The target is the biotin carboxyl carrier protein of acetyl-CoA carboxylase from Saccharopolyspora, possibly just one domain of it.

Target sequence: MDAQMPGVFYRRPSPEANPFIEPGSVVRPGQTLGLIEVMKTFNEVKADRVCRVSKILLDDGDEVDVGQTMFEVDEP

Starting nanobody, numbered sequentially along its chain: EVQLVESGGGLVQPGGSLRLSCTASGMVFIPGVIGWYRQAPGNQRELAATIIGWGRTEYADSVKGRFTISRDKNTVYLQMNSLKPEDTAVYYCHLRKKLGSYPPDEYWGQGTQVTVSS

Co-folded model of the target and the binder:
């Protein structure tokens, strides 16, 4: 699952919160997987289908480029 | 509803220090831009310091190296060192949340007076 915009990636809604998802999570369409911050606007990264997130390749504060893989996914 | 409550202002001599606090109520988890604006008499309200996300910080040039913004849970601190008379102002806590194409949510505190004088 690749980034559609460049920016700063976040896995959780705050430093004190649990991440939106963990490796092994089964996600549904519209479910928030992370955030990308672009010029102080926070954009939700949402699943577009049912899948299992096998690996999360980015951490809070990592820069991400358009087309960069953020999540590895497979069939649930 | 979010409310911001400032504290820590006061009167201090030039070269002194103060630590401002801003506690957010009503919302525990806030991905946004939070920080401090200040307004001196006769001036427009201006940015002093902000935290974007978890720890990316921005400072006005006039306060760089003297002010440090930090966050602990729902409380944001502004450590103000080497204070100058020019720092005299009402300091306001400000939170801005901008999520995608949704309209921004903005919240302001009531302000706390900082006076730097001999």
């Amino acid at each position: 699952m690749d980034a559609q915009m460049p920016g700063v990636f976040y896995r959780r809604p705050s430093p004190e919160a649990n991440p939106f998802i963990e490796p092994g999570s089964v996600v549904r369409p519209g479910q928030t997987l992370g955030l990308i911050e672009v010029m102080k606007t926070f954009n939700e990264v949402k699943a577009d289908r049912v899948c299992r997130v096998s690996k999360i390749l980015l951490d809070d504060g990592d820069e991400v480029d358009v087309g960069q893989t953020m999540f590895e996914v497979d069939e649930p | 509803e979010v409310q911001l409550v400032e504290s820590g202002g006061g009167l201090v001599q030039p070269g002194g220090s103060l630590r401002l606090s801003c506690t957010a109520s009503g919302m525990v988890f806030i991905p946004g831009v939070i920080g401090w604006y200040r307004q001196a008499p006769g001036n427009q309200r201006e940015l002093a310091a902000t935290i974007i996300g978890w720890g990316r910080t921005e400072y006005a040039d006039s306060v760089k190296g003297r002010f440090t913004i930090s966050r602990d849970k729902n409380t944001v601190y502004l450590q103000m060192n080497s204070l100058k008379p020019e720092d005299t102002a009402v300091y306001y806590c400000h939170l801005r949340k901008k999520l995608g194409s949704y309209p921004p949510d903005e919240y302001w505190g009531q302000g706390t007076q900082v006076t730097v004088s001999s």

Every structure and binding verdict here comes from computation, and none from experiment.

The first trial makes three swaps in the nanobody: P31L, R56N and K98R. Pro31 in CDR1 rests against the target's Pro13, Leu35 and Phe42, and Arg56 in CDR2 forms a salt bridge with the target's Glu37. Lys98 in CDR3 touches the target's Thr41 and pairs backbone to backbone with its Phe42. The variant is predicted to bind far worse than the starting design. It has no reliable placement, although losing the charge opposite Glu37 is one plausible cause.

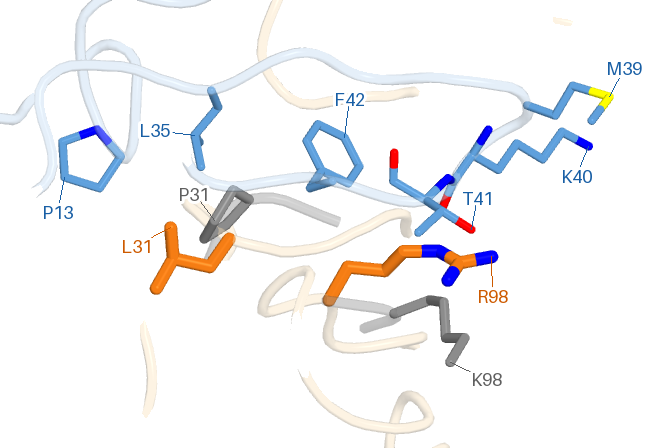
P31L and K98R, overlaid on the earlier pose near target Pro13, Leu35, Thr41 and Phe42, with old side chains gray, new ones orange and target residues blue. Each close-up shows one of several predicted models, with close polar atoms joined by dashes; the text goes by what most predictions agree on, which may be fewer bonds.

Trial 2 applies I30D, P31Y and R96Y to the start. Ile30 only grazes the target's Pro13 and Ser14, Pro31 sits as before, and Arg96 in CDR3 brushes the target's Lys40. This combination outperforms the start in silico by a wide margin and becomes the parent sequence, the running best on which later swaps are made. Tyr31 contacts target Leu35 and Phe42 and adds a backbone hydrogen bond to Pro13. Asp30 stays peripheral, Tyr96 makes no lasting contact, and framework Arg71 loses its salt bridge to target Glu16. Tyr31 is the likeliest contributor, since it supplies the backbone NH that proline lacks, but no variant isolates it.

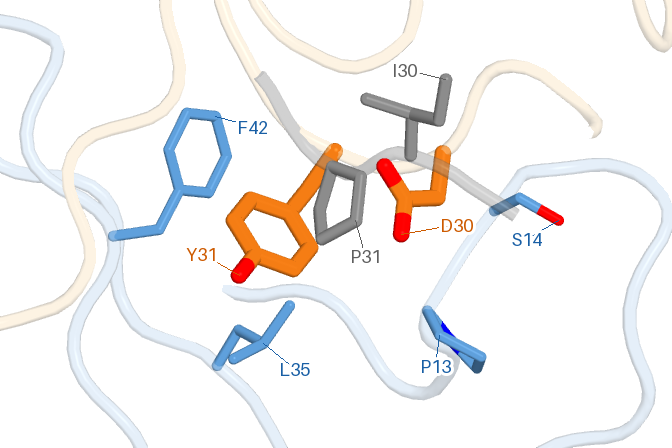
P31Y and I30D beside target Pro13, Ser14, Leu35 and Phe42.

Trial 3 pairs I52K with L99F. Ile52 in CDR2 lies against the target's Glu37 and Lys40, and Leu99 in CDR3 against its Glu44. The pair is predicted to diminish binding sharply, and no dependable pose emerges. A lysine at 52 might suit Glu37, but it would also bring positive charge beside Lys40 and give up branched hydrophobic packing.

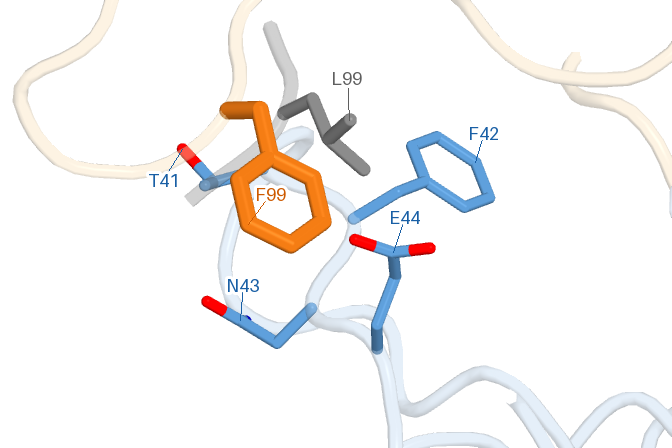
L99F, overlaid on the earlier pose beside target Thr41, Phe42, Asn43 and Glu44.

In trial 4, D30K reverses a charge at the fringe near target Pro13 and Ser14, while Y31N replaces the ring lying against target Leu35 and Phe42. The result is expected to be a much weaker binder, and its position on the target is uncertain. Small, polar asparagine is probably a poor cover for that hydrophobic patch.

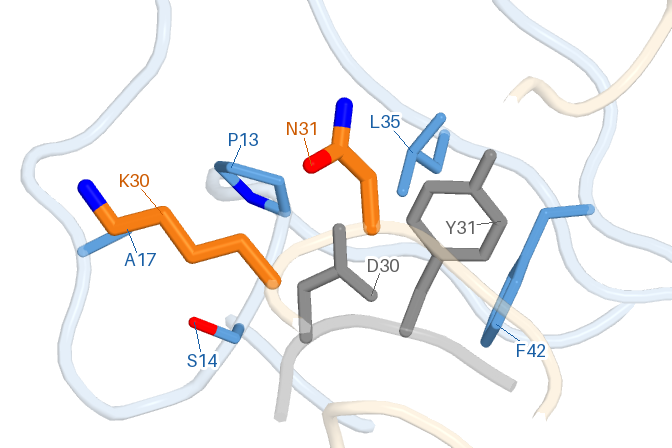
Y31N and D30K near target Pro13, Ser14, Leu35 and Phe42.

Trial 5 alters CDR2 with I52M, G53A and E58M. Ile52 meets the target's Glu37 and Lys40, Gly53 skims its Tyr10 and Phe42, and Glu58 forms a salt bridge with Lys40. In silico, the variant underperforms badly. Met52 touches target Glu37 and Phe42, and Ala53 reaches Pro15, but Met58 finds no steady partner. Target Lys40 thus loses both packing and a countercharge, which may explain the drop.

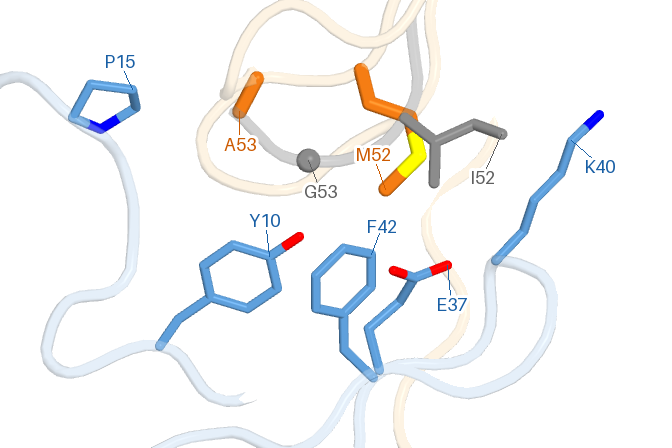
I52M and G53A among target Tyr10, Pro15, Glu37, Lys40 and Phe42.

Trial 6 combines R56K and G100T. Arg56 touches target Val8 as well as bridging to Glu37, and Gly100 in CDR3 hydrogen-bonds through its backbone to target Phe42. Predicted binding is far worse. Lys56 keeps the salt bridge, and Thr100 even adds hydrogen bonds to Asn43 and the Phe42 backbone. However, the Val8 contact goes, as does the hydrogen bond from the binder's Trp54 to target Asp60. New bonds evidently need not compensate for disturbing established ones.

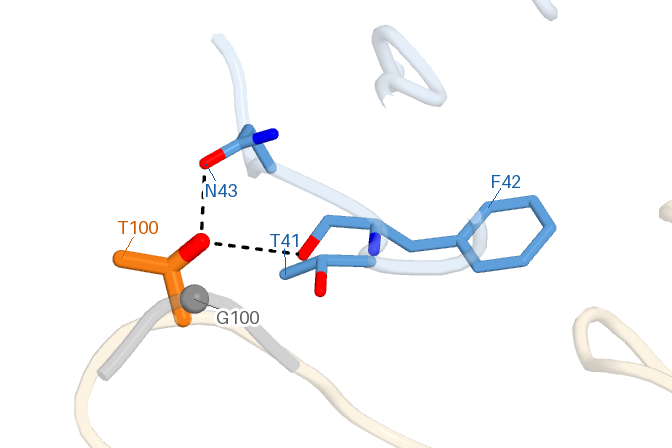
G100T alongside target Thr41, Phe42 and Asn43.

G32I and K98F make up trial 7. Gly32 in CDR1 lightly touches target Phe42, whose backbone pairs with Lys98 as that lysine rests on target Thr41. These swaps are predicted to diminish binding greatly. No trustworthy pose is available to explain why, though added bulk at either site could crowd the approach to this target strand.

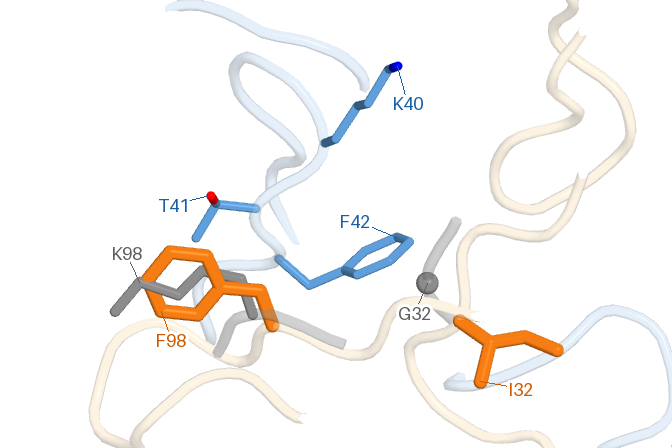
K98F and G32I near target Lys40, Thr41 and Phe42.

Trial 8 introduces Y31W, I52P and L99R. Tyr31 covers the target's Leu35 and Phe42, Ile52 its Glu37 and Lys40, and Leu99 its Glu44. The variant is expected to be a far weaker binder. Trp31 preserves the tyrosine's contacts and Arg99 gains a salt bridge to Glu44, but Pro52 loses touch with the target. The binder's Arg56 lets go of Glu37, its Val33 leaves Lys40, and its Trp54 trades the Asp60 hydrogen bond for bonds to the target backbone. Proline may be reshaping CDR2 at its neighbors' expense.

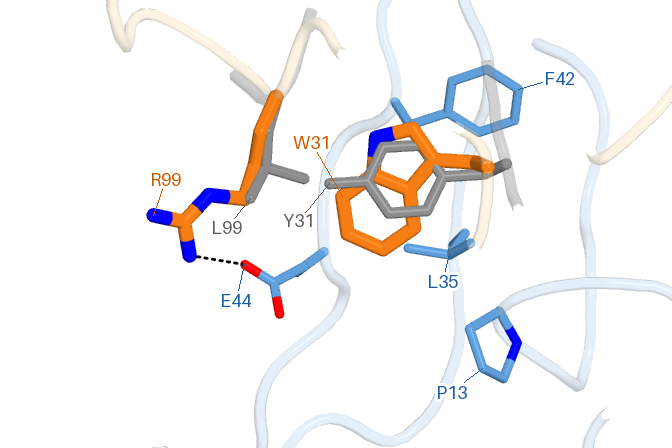
Y31W and L99R with target Pro13, Leu35, Phe42 and Glu44.

Trial 9 makes the CDR3 swaps G100N and S101D. Gly100 offers only its backbone bond to target Phe42, and Ser101 has no stable contact. This variant is predicted to bind better, so both swaps enter the parent sequence. Asn100 retains the Phe42 bond and lies against target Glu44, hydrogen-bonding to both its backbone and its side chain. Asp101 stays unengaged. The asparagine amide, which can donate and accept hydrogen bonds, probably helps by extending the attachment along the strand.

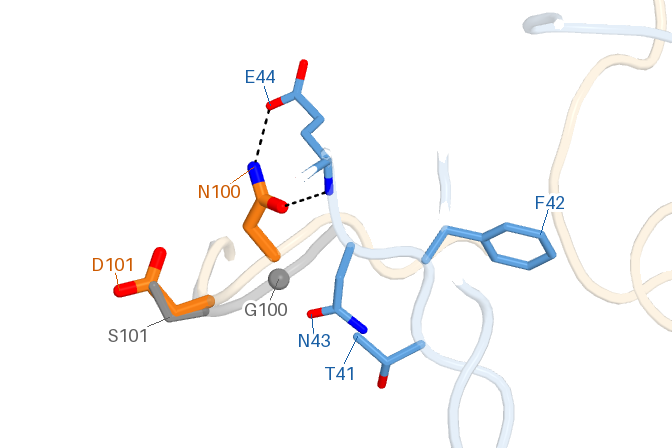
G100N and S101D near target Thr41, Phe42, Asn43 and Glu44.

Trial 10 returns to CDR1 with D30T, Y31R and V33I. Asp30 is at the rim by target Pro13 and Ser14, Tyr31 lies on target Leu35 and Phe42, and Val33 touches target Lys40. The trio heavily underperforms the new parent sequence in silico and cannot be placed with confidence. Putting charged arginine on a hydrophobic patch is a reasonable suspect, though the other swaps may share the blame.

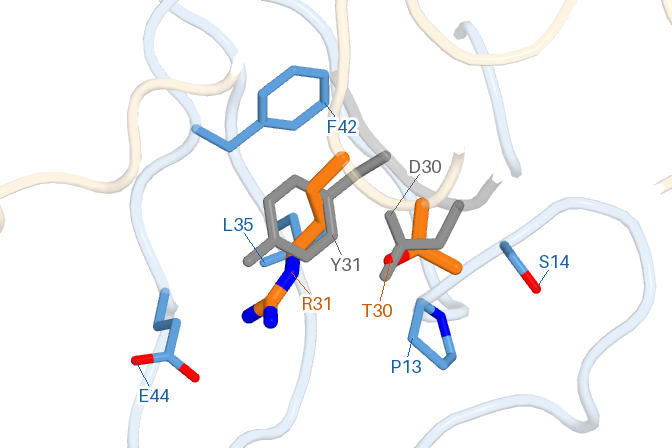
Y31R and D30T near target Pro13, Ser14, Leu35 and Phe42.

Trial 11 changes all three CDRs through G32W, I52A and K98Y. Gly32 grazes target Phe42, Ile52 now contacts it along with Glu37 and Lys40, and Lys98 lies along Thr41 and Phe42. A much weaker binder is expected, and the pose is unresolved. Alanine could leave a gap at 52, while the added rings could obstruct the same stretch of target.

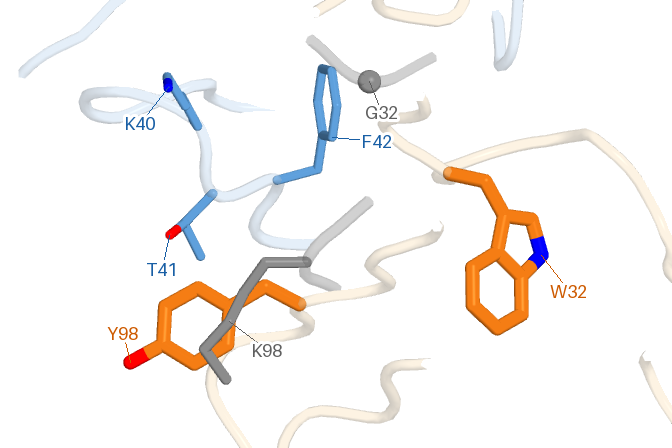
K98Y and G32W by target Lys40, Thr41 and Phe42.

Trial 12 tests W54Y with R56V. Trp54 in CDR2 spreads across the target's Tyr10, the loop from Arg12 to Pro15, and Asp60, to which it donates a hydrogen bond. Arg56 bridges to target Glu37. The variant is predicted to bind much worse, with no settled pose. Valine cannot form the salt bridge, and tyrosine may not match the reach of tryptophan's double ring.

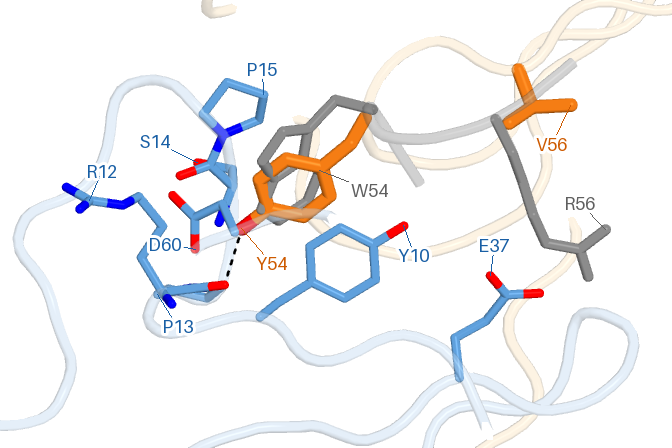
W54Y and R56V with target Tyr10, Arg12 to Pro15, Glu37 and Asp60.

Trial 13 places leucines side by side with G53L and W54L. Gly53 has only glancing contact with target Tyr10 and Phe42, while Trp54 spans the surface from Tyr10 to the Pro13 loop and Asp60. In silico, this underperforms by a large margin. Leu53 takes over some of the loop contacts, but Leu54 reaches only Tyr10, Pro15 and Asp60 and cannot make the side-chain hydrogen bond. The binder's Ile52 also leaves target Glu37. Two aliphatic side chains seem a poor substitute for a glycine beside a broad, flat ring.

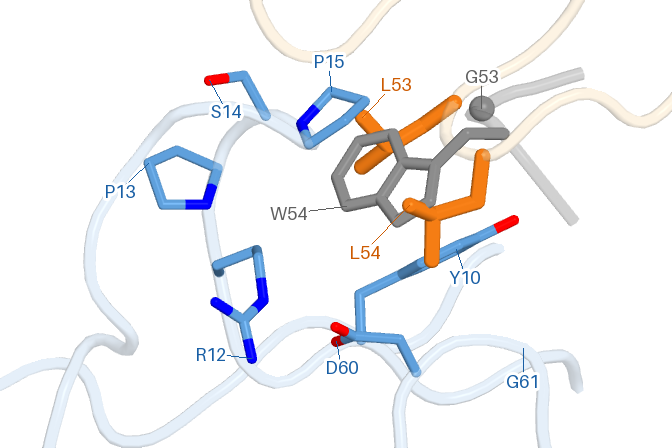
W54L and G53L against target Tyr10, Arg12 to Pro15 and Asp60.

Trial 14 enlarges two CDR1 residues with D30F and G32A. Asp30 skims the target's Pro13 and Ser14, and Gly32 its Phe42. The swaps are predicted to diminish binding, plainly though not drastically. Phe30 settles against target Pro13, Ser14 and Ala17, Ala32 still just grazes Phe42, and the binder's Arg71 regains its salt bridge to Glu16. These added contacts do not explain the loss. Position 32 may need glycine's backbone freedom.

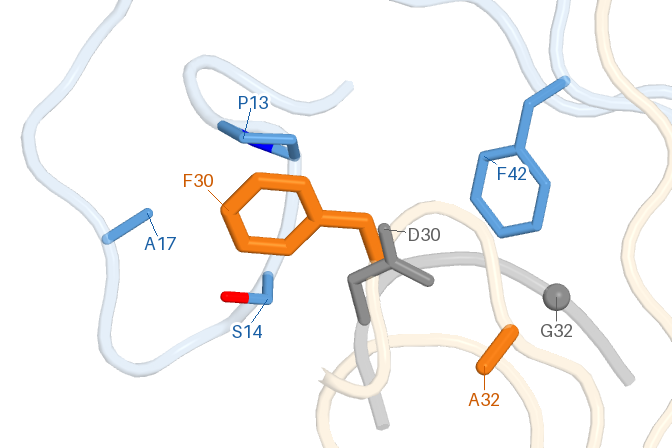
D30F and G32A beside target Pro13, Ser14, Ala17 and Phe42.

Trial 15 brings G55I and K97R. Gly55 in CDR2 hardly reaches target Tyr10, and Lys97 in CDR3 has no persistent contact. Together they are predicted to boost binding, and both are carried into the parent sequence. Ile55 nestles against the target's Tyr10, Asp60 and Gly61, whereas Arg97 remains unengaged. The isoleucine probably fills unused space beside Trp54 without displacing it, although it was not tested alone.

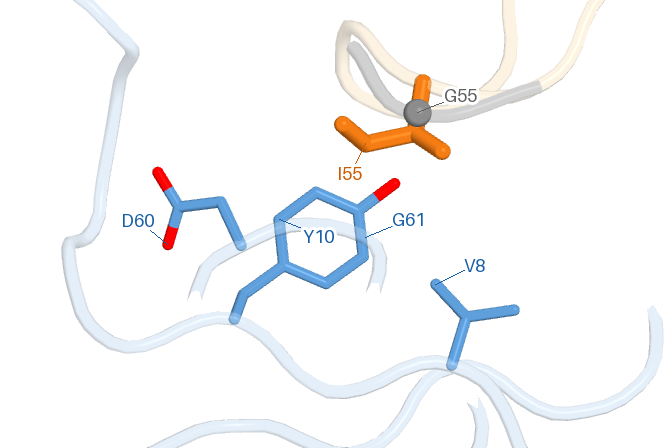
G55I with target Val8, Tyr10, Asp60 and Gly61.

Trial 16 couples Y31L with L99R. Tyr31 bonds to the target's Pro13 backbone and covers Pro13, Leu35 and Phe42, while Leu99 leans on target Glu44. The variant is expected to be a much weaker binder than the updated parent sequence. Leu31 keeps those contacts and adds Tyr10, and Arg99 shifts to Phe42 with no salt bridge. Meanwhile, the binder's Trp54 loses its hydrogen bond to Asp60, and Ile55 loses contact with that same residue. Local contacts can look intact while the wider interface apparently slips.

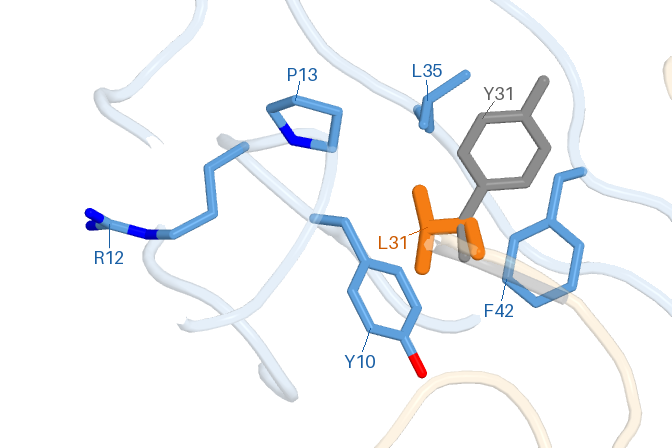
Y31L among target Tyr10, Arg12, Pro13, Leu35 and Phe42.

In trial 17 the swaps are G53Y and N100I. Gly53 sits lightly by target Tyr10 and Phe42, and Asn100 hydrogen-bonds to Phe42 and Glu44. Binding is predicted to be far worse. Tyr53 engages target Tyr10 and Arg12, but the binder's Ile52 and Trp54 lose their hold on Tyr10, suggesting that the new ring crowds them out. Ile100 keeps the Phe42 backbone bond and turns toward target Met5, Thr41 and Asn43, abandoning Glu44.

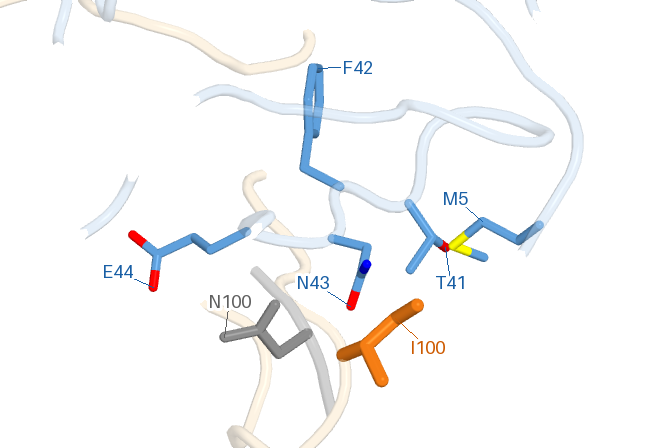
N100I near target Met5, Thr41, Phe42, Asn43 and Glu44.

Trial 18 joins D30S to W54H. Asp30 brushes target Pro13 and Ser14, and Trp54 covers that loop along with Tyr10 and Asp60. The pair underperforms severely in silico. Ser30 touches Pro13, but His54 loses contact with Arg12, Pro13 and Ser14 and makes no hydrogen bond to Asp60. As with leucine, the smaller side chain probably leaves too much of this surface uncovered.

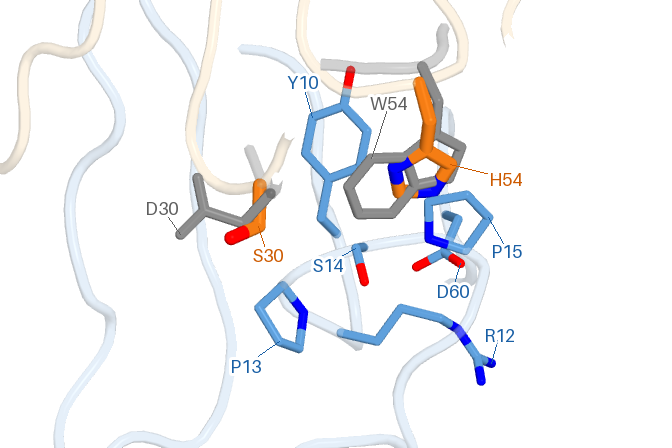
W54H and D30S with target Tyr10, Arg12 to Pro15 and Asp60.

The best design overall is the parent sequence from trial 15, carrying I30D, P31Y, G55I, R96Y, K97R, G100N and S101D. It has a confidently modelled interface and is predicted to bind far better than the start.

Final sequence: EVQLVESGGGLVQPGGSLRLSCTASGMVFDYGVIGWYRQAPGNQRELAATIIGWIRTEYADSVKGRFTISRDKNTVYLQMNSLKPEDTAVYYCHLYRKLNDYPPDEYWGQGTQVTVSS

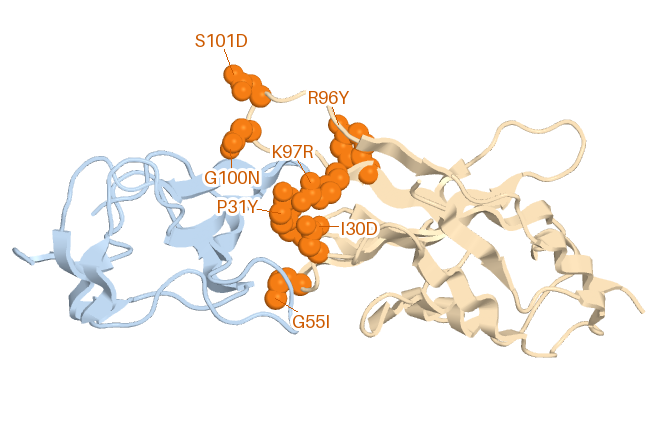
The whole final complex, with the target pale blue, the binder pale orange and the side chains that differ from the start as orange spheres.

For this target, the predictions favor a binder that covers the hydrophobic surface around Tyr10, Pro13, Leu35 and Phe42 and makes polar contacts around it. In CDR1, they favor tyrosine at 31, with its backbone bond to target Pro13, followed by glycine and a valine that touches target Lys40. In CDR2, they favor isoleucine at 52, glycine at 53, tryptophan at 54 reaching target Asp60, and isoleucine at 55 against target Tyr10. The binder's Arg56 and Glu58 complement the target's Glu37 and Lys40. In CDR3, Lys98 and Asn100 pair with the target's Phe42 backbone, while Leu99 and the Asn100 amide engage Glu44.

The predictions disfavor enlarging binder positions 32 and 53, shrinking 54, replacing Ile52, Arg56, Lys98 or Leu99, removing the charge at 58, and putting threonine or isoleucine at 100. Because swaps always came in groups, these are patterns rather than proven effects of single residues. Additional contacts alone often accompanied worse predicted binding, and the favored additions were those that left the central contacts in place.